Tuning a minibinder against a four-helix bundle protein

The starting design is a helical minibinder of 63 residues that rests its second and third helices against a four-helix bundle protein from the Patescibacteria group. Every structure and binding effect described here is a computer prediction, not a measurement.

Target sequence: MAIRRYRDLLVWQKAHKAALKVFALFKKARKTSATYEIWKQTIRAAFSIPANIAEGYHSHRGKTFVSKLEIARGETGEIDYWVLVLFEIGEIDKETYQTLAQDYTEILVMLNSLIQKSV

Starting binder sequence: DDELYRKVRKVARSGDIEEVRKLRREVLKRLVATSDPKKKKLYIAILIRLPAILRRILRKRNQ

Backbone model:
């Protein structure tokens, strides 16, 4: 296998692209002080996913890749929740919500498969 | 409002993931239903706190 860096992982690539979509939506959003707090949580969760995948992949301290993938999986559940909240409070439209929800469902499936293969 | 914060603390101490998720769903329903700016601010503050509680519970299980 010639996978040498976290950037070669398909799940990382998809999580990174999804996080950038979230950030682009944040930049375009008309934010109130209250909805800004929701956006901060959403961005944190979105970028947490690829960050944890990357950290686990290159760990040198004997920490298992699986442990970080499980954290990333939990963050995938959290971001799924935050995109629902953004939709319910009117910050993103239905089509945007459906696209993001599908993206994170696919990431969840990829993480589950990778975790299973790595235990 | 004090009752809701007490419930958040009780649920957090329980370590019960499903109780946290139930409370989260209830607070989101209240947020969507209200037009009161004070209630909106309260519900958002709680909605932000509940996922942090979930992260803490899940990370402890993975240690």
């Amino acid at each position: 296998m010639a996978i040498r860096r976290y950037r070669d992982l398909l799940v990382w690539q998809k999580a990174h692209k999804a996080a950038l979509k979230v950030f682009a939506l944040f930049k375009k959003a008309r934010k109130t002080s209250a909805t800004y707090e929701i956006w901060k949580q959403t961005i944190r969760a979105a970028f947490s996913i690829p960050a944890n995948i990357a950290e686990g992949y290159h760990s040198h301290r004997g920490k298992t890749f699986v442990s970080k993938l499980e954290i990333a999986r939990g963050e995938t559940g959290e971001i799924d929740y935050w995109v629902l909240v953004l939709f319910e409070i009117g910050e993103i439209d239905k089509e945007t919500y459906q696209t993001l929800a599908q993206d994170y469902t696919e990431i969840l499936v990829m993480l589950n498969s990778l975790i299973q293969k790595s235990v | 409002d004090d009752e809701l914060y007490r419930k958040v603390r009780k649920v957090a101490r329980s370590g019960d993931i499903e109780e946290v998720r139930k409370l989260r769903r209830e607070v989101l329903k209240r947020l969507v239903a209200t037009s009161d700016p004070k209630k909106k601010k309260l519900y958002i503050a709680i909605l932000i706190r509940l996922p942090a509680i979930l992260r803490r519970i899940l990370r402890k299980r993975n240690q």

On the binder's second helix, R24, L28, L31 and V32 lie against target Y81, V85, I89 and E88, respectively. On the third, binder I44 meets target A34 and I38, binder I48 meets target E37 and Q41, and binder P51 sits on target E78 and W82. Farther along, binder R55 and R59 form salt bridges with target E78 and E75, and binder N62 touches target E70. Each trial mutates the current lead, the best binder so far.

Trial 1 changes N to K at position 62, and the predicted verdict is an impaired binder. The asparagine rests on target E70, where a lysine might seem a natural partner, but the variant cannot be placed reliably on the target. A nearby opposite charge does not guarantee a gain.

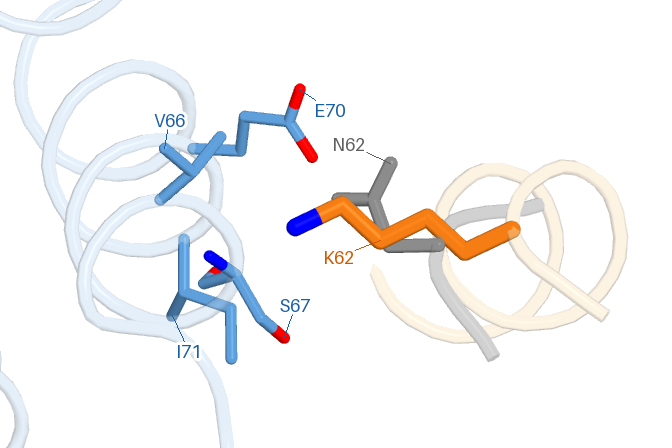
N to K at position 62, overlaid on the earlier pose, with the old side chain gray, the new one orange, and target V66, S67, E70 and I71 blue. Each close-up shows one of several predicted models, with close polar atoms joined by dashes; the discussion ignores those that don't recur across predictions.

For trial 2, R to W at position 55, the computed verdict is unfavorable. The arginine pairs with target E78 while lying close to the like-charged target R44. Tryptophan removes that possible repulsion, yet no dependable complex emerges, suggesting that the salt bridge is worth more than the repulsion costs.

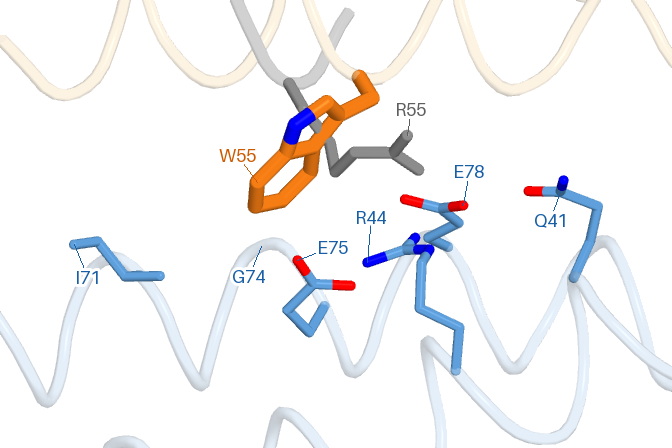
R to W at position 55, near target Q41, R44, E75 and E78.

Trial 3 combines L to Y at position 47 with N to G at position 62, and binding is expected to be looser than the current lead's. Binder L47 only grazes target Y81 and W82, and binder N62 contacts target E70. The variant's placement is uncertain, and either tyrosine's bulk or glycine's tendency to fray a helix could be responsible.

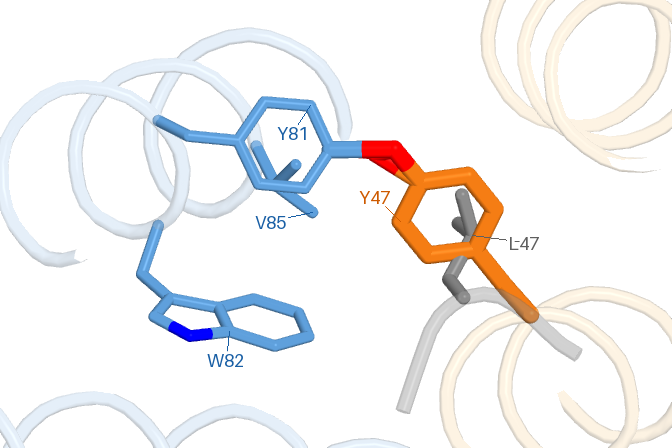
L to Y at position 47, near target Y81, W82 and V85.

In trial 4, the variant with I to N at position 48 and R to Y at position 55 is predicted to underperform the current lead. It gives up both the isoleucine lying on target E37 and Q41 and the charge that pairs with target E78. No clear binding mode results, and the two effects cannot be separated.

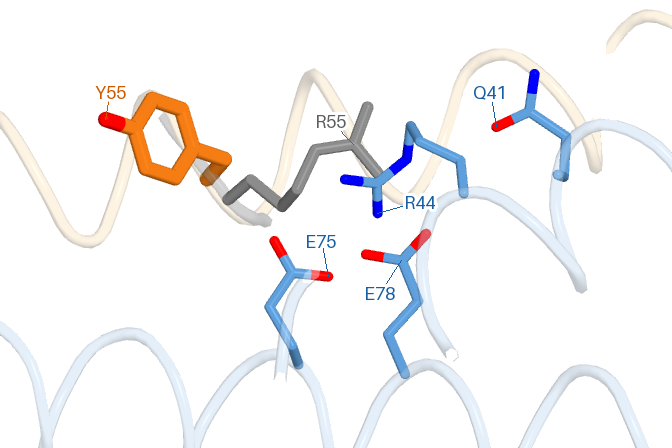
R to Y at position 55, overlaid on the earlier pose, near target Q41, R44, E75 and E78.

Trial 5 changes L to F at position 28, and the modelled verdict is an impaired binder. Leucine fits against target V85, whereas the phenylalanine variant finds no convincing fit. Both are hydrophobic, so the rigid ring's size or shape is the likelier problem.

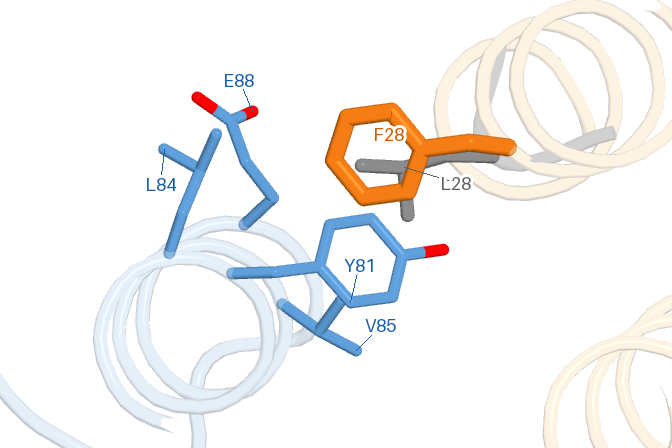
L to F at position 28, near target Y81, L84, V85 and E88.

For trial 6, R to E at position 55, the prediction is unfavorable. Glutamate could in principle attract target R44, but it would also face target E78, the arginine's partner, and the complex is left ill defined. Every replacement tried here removes the positive charge, which points to that pairing as important.

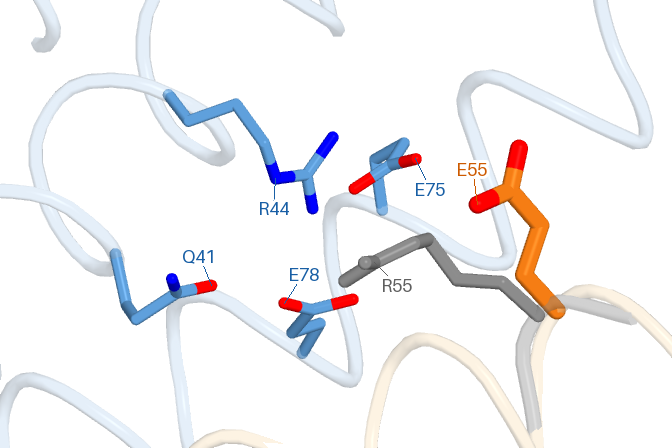
R to E at position 55, overlaid on the earlier pose, near target Q41, R44, E75 and E78.

Trial 7 changes V to K at position 32, with binding expected to be looser than the current lead's. Valine leans on target E88. Lysine offers a complementary charge, but there is no trustworthy structure to show whether it pairs. The starting design remains the current lead.

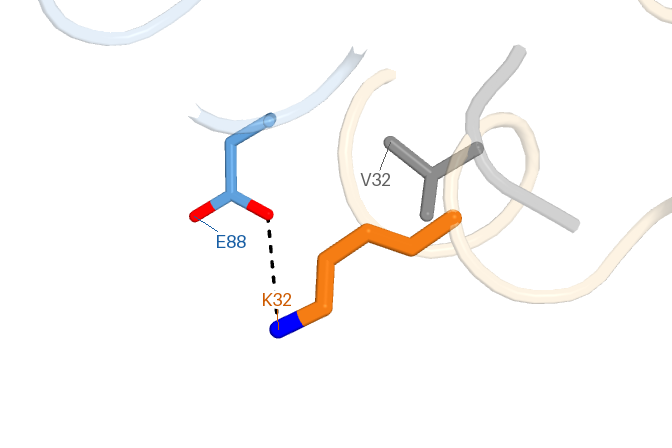
V to K at position 32, beside target E88.

In trial 8, the variant with L to R at position 58 is predicted to outperform the current lead. Leucine makes no lasting contact, and arginine only brushes target G74, while the salt bridge from binder R59 to target E75 disappears. Positive charge may suit this acidic stretch, but the contacts do not explain the gain. The mutation is carried forward.

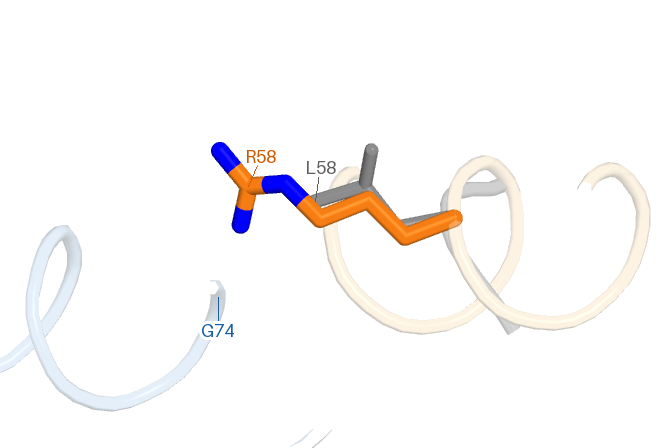
L to R at position 58, beside target G74.

Trial 9 changes R to Q at position 24, and the predicted verdict is an improved binder. Both side chains lie on target Y81, and the differences appear nearby. Binder L28 now reaches target L84, and binder L47 settles against target Y81 and hydrogen bonds to it through its backbone. The shorter, neutral glutamine may let the helices seat more closely, and it joins the current lead.

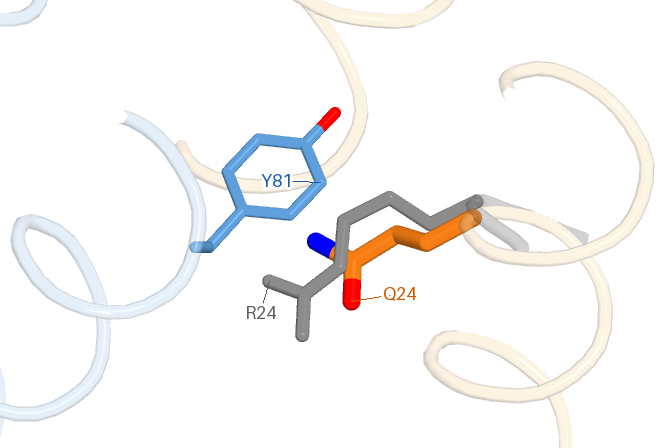
R to Q at position 24, beside target Y81.

For trial 10, V to K at position 32 in this new background, the computed verdict is unfavorable. This time lysine keeps valine's contact with target E88 and adds a salt bridge to it, so the contacts alone do not account for the loss. An ion pair may fail to repay the cost of shedding water and immobilizing a long side chain.

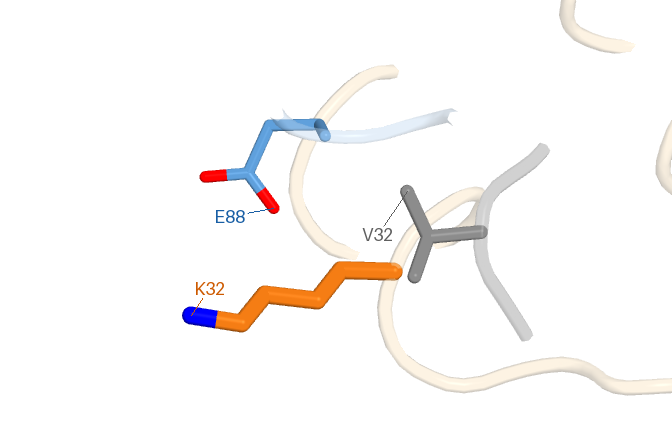
V to K at position 32, beside target E88.

Trial 11 combines Q to V at position 24 with I to W at position 44, and binding is expected to be far looser than the current lead's. The original residues touch target Y81 and I38, respectively, while the variant has no reliable placement. Tryptophan may be too large, or valine too short, but neither is tested alone.

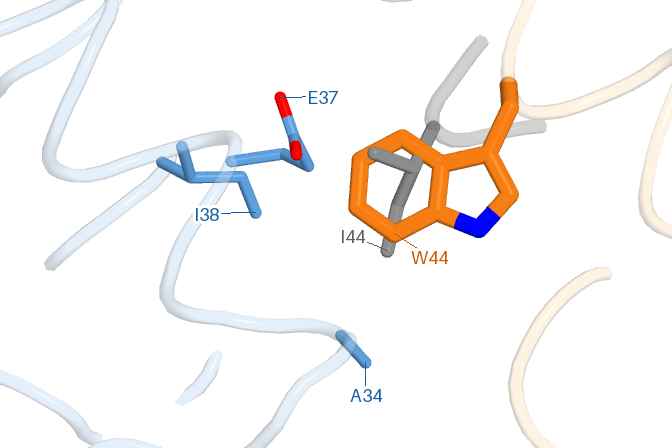
I to W at position 44, near target A34, E37 and I38.

In trial 12, the variant with Q to Y at position 24 and I to M at position 48 is predicted to fall far below the current lead. Beforehand, binder Q24 meets target Y81 and binder I48 meets target Q41 and W82. Afterward, the arrangement is uncertain. Crowding by tyrosine and the flexibility of methionine are both possible causes.

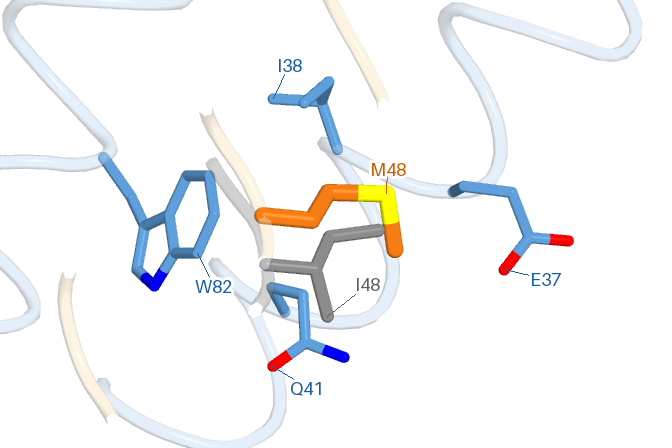
I to M at position 48, near target E37, I38, Q41 and W82.

Trial 13 changes P to V at position 51, and the modelled verdict is a greatly improved binder. Valine touches the same target residues as proline: E78, Y81 and W82. Around it, binder R58 gains a salt bridge to target E78, and binder R59 recovers its bridge to target E75. Binder L47 shifts to target W82, giving up its packing and hydrogen bond with target Y81, and binder L28 leaves target L84.

Proline lacks the backbone hydrogen needed for regular helical bonding, so its replacement plausibly steadies the third helix and aligns the arginines with their partners. The mutation is carried forward.

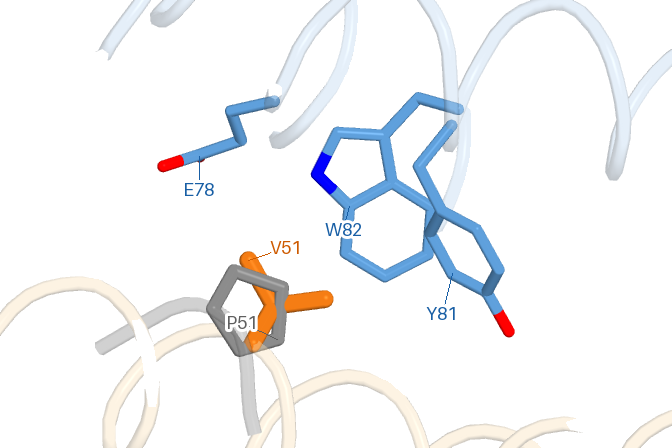
P to V at position 51, near target E78, Y81 and W82.

For trial 14, I to V at position 44, the prediction is neutral. Both branched side chains contact target A34 and I38, so isoleucine's extra carbon appears dispensable. The current lead keeps I44.

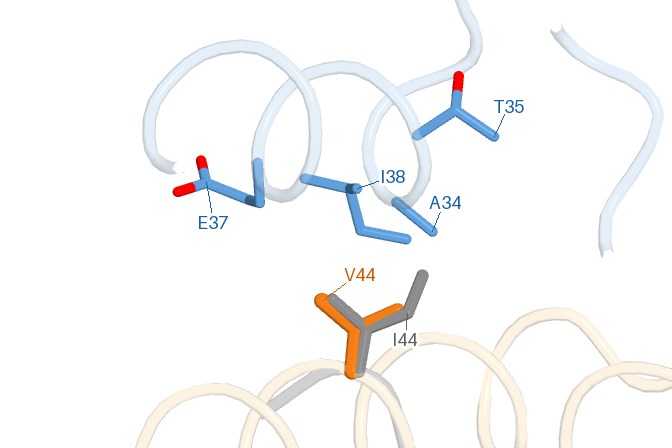
I to V at position 44, near target A34, T35, E37 and I38.

Trial 15 changes R to I at position 59, with binding expected to be on par with the current lead's. Arginine lies along target I71 and pairs with target E75, whereas isoleucine holds no consistent contact. Those interactions seem to add little overall, and the mutation is not adopted.

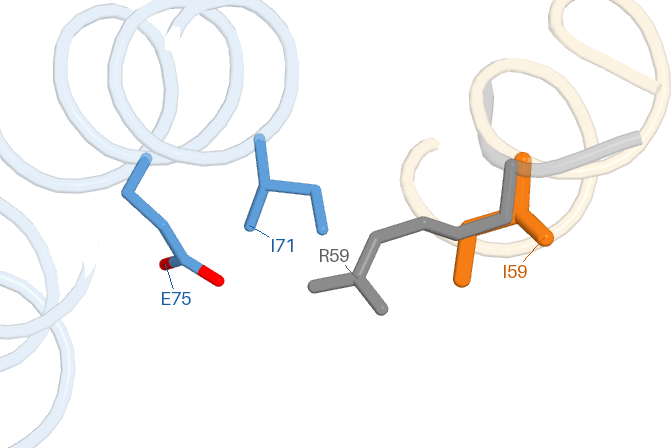
R to I at position 59, near target I71 and E75.

In trial 16, the variant with R to H at position 58 is predicted to roughly match the current lead. Histidine loses arginine's contact with target G74 and its salt bridge to target E78. That bridge may be redundant with binder R55 nearby, and it was also absent when arginine first helped in trial 8. The current lead retains R58.

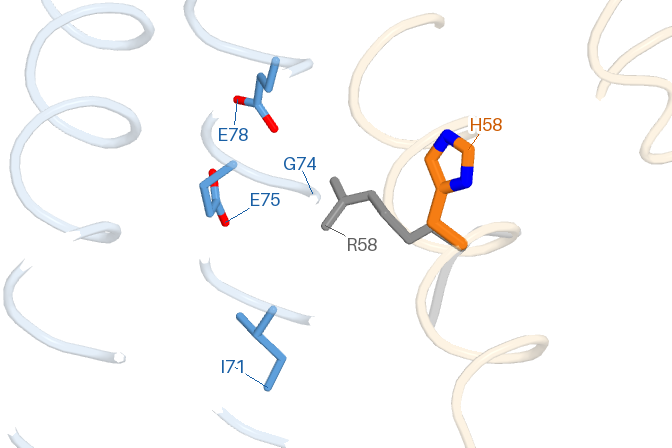
R to H at position 58, near target I71, G74, E75 and E78.

Trial 17 changes L to Y at position 47, and the predicted verdict is a severely impaired binder. Leucine nestles against target W82, but with tyrosine no credible complex is found. Unlike trial 3, this isolates the mutation, and it suggests that a large ring with a polar tip does not fit here.

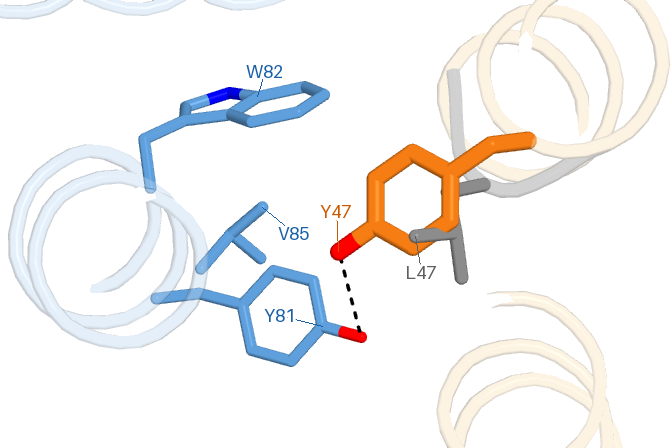
L to Y at position 47, near target Y81, W82 and V85.

For trial 18, I to N at position 48 together with R to H at position 58, the computed verdict is strongly unfavorable. In the current lead, I48 spans target E37, Q41 and W82, and binder R58 reaches target G74 and E78. The variant cannot be positioned with any certainty. Since histidine alone was neutral, the probable cause is asparagine, a small polar residue replacing a hydrophobic contact.

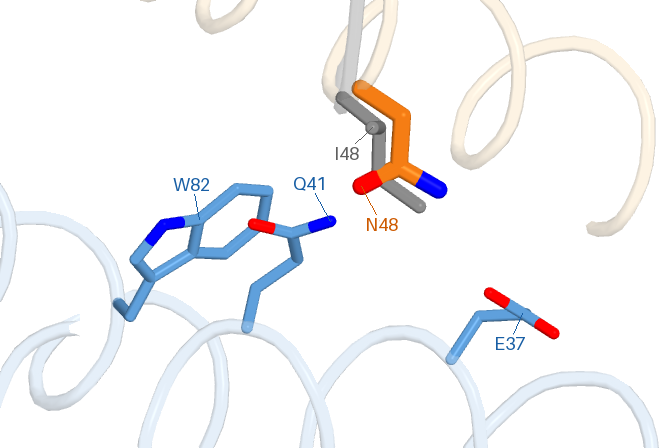
I to N at position 48, near target E37, Q41 and W82.

Trial 19 combines P to E at position 37 with N to L at position 62, and binding is expected to be tighter than the current lead's. The proline has no stable contact, and glutamate just skims target A34. The asparagine by now only grazes target E70, whereas leucine lies against both target E70 and I71. Added hydrophobic contact is a plausible reason, though neither mutation is isolated. Both are kept.

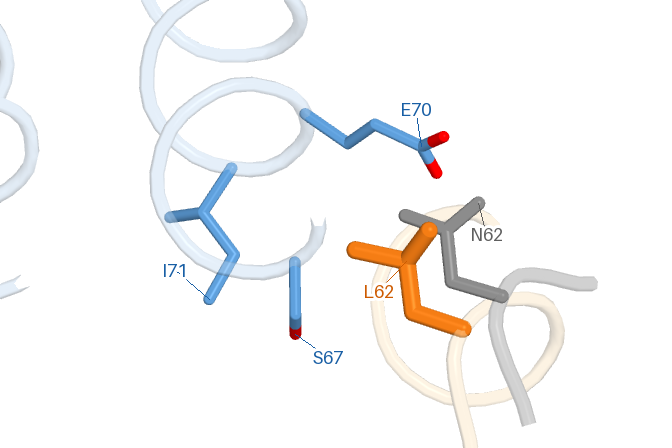
N to L at position 62, near target S67, E70 and I71.

This variant is the best design overall, with a confidently modelled interface and far better predicted binding than the start. It carries R to Q at position 24, P to E at position 37, P to V at position 51, L to R at position 58 and N to L at position 62.

Final binder sequence: DDELYRKVRKVARSGDIEEVRKLQREVLKRLVATSDEKKKKLYIAILIRLVAILRRIRRKRLQ

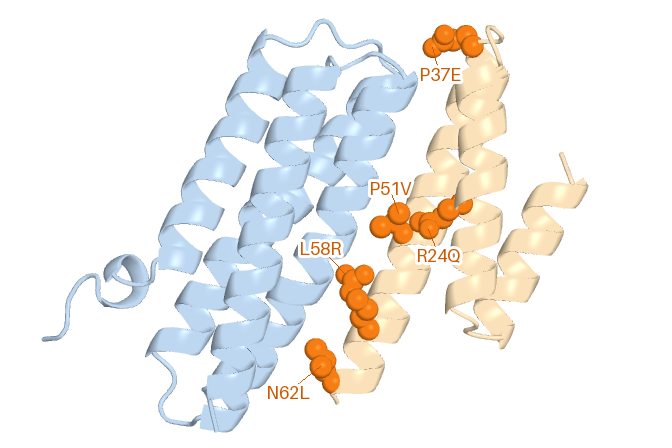
The final complex, with the target pale blue, the binder pale orange and the side chains that differ from the start as orange spheres.

Against this target, the predictions favor a core of moderately sized aliphatic side chains. Binder L47, I48 and V51 gather around target W82, with valine in place of proline at position 51 giving the largest gain. Binder position 44 accepts isoleucine or valine against target A34 and I38. On the second helix, neutral Q24 suits target Y81 better than arginine does, while binder L28, L31 and V32 cover target V85, E88 and I89.

Toward the binder's C terminus, the predictions favor keeping arginine at position 55 opposite target E78, while the salt bridges from positions 58 and 59 can each be lost singly at little cost. Leucine at binder position 62, against target E70 and I71, is favored together with glutamate at position 37. The binder substitutions to avoid are phenylalanine at 28, tyrosine at 47, lysine at 32 or 62, loss of the positive charge at 55 and, probably, a small polar residue at 48.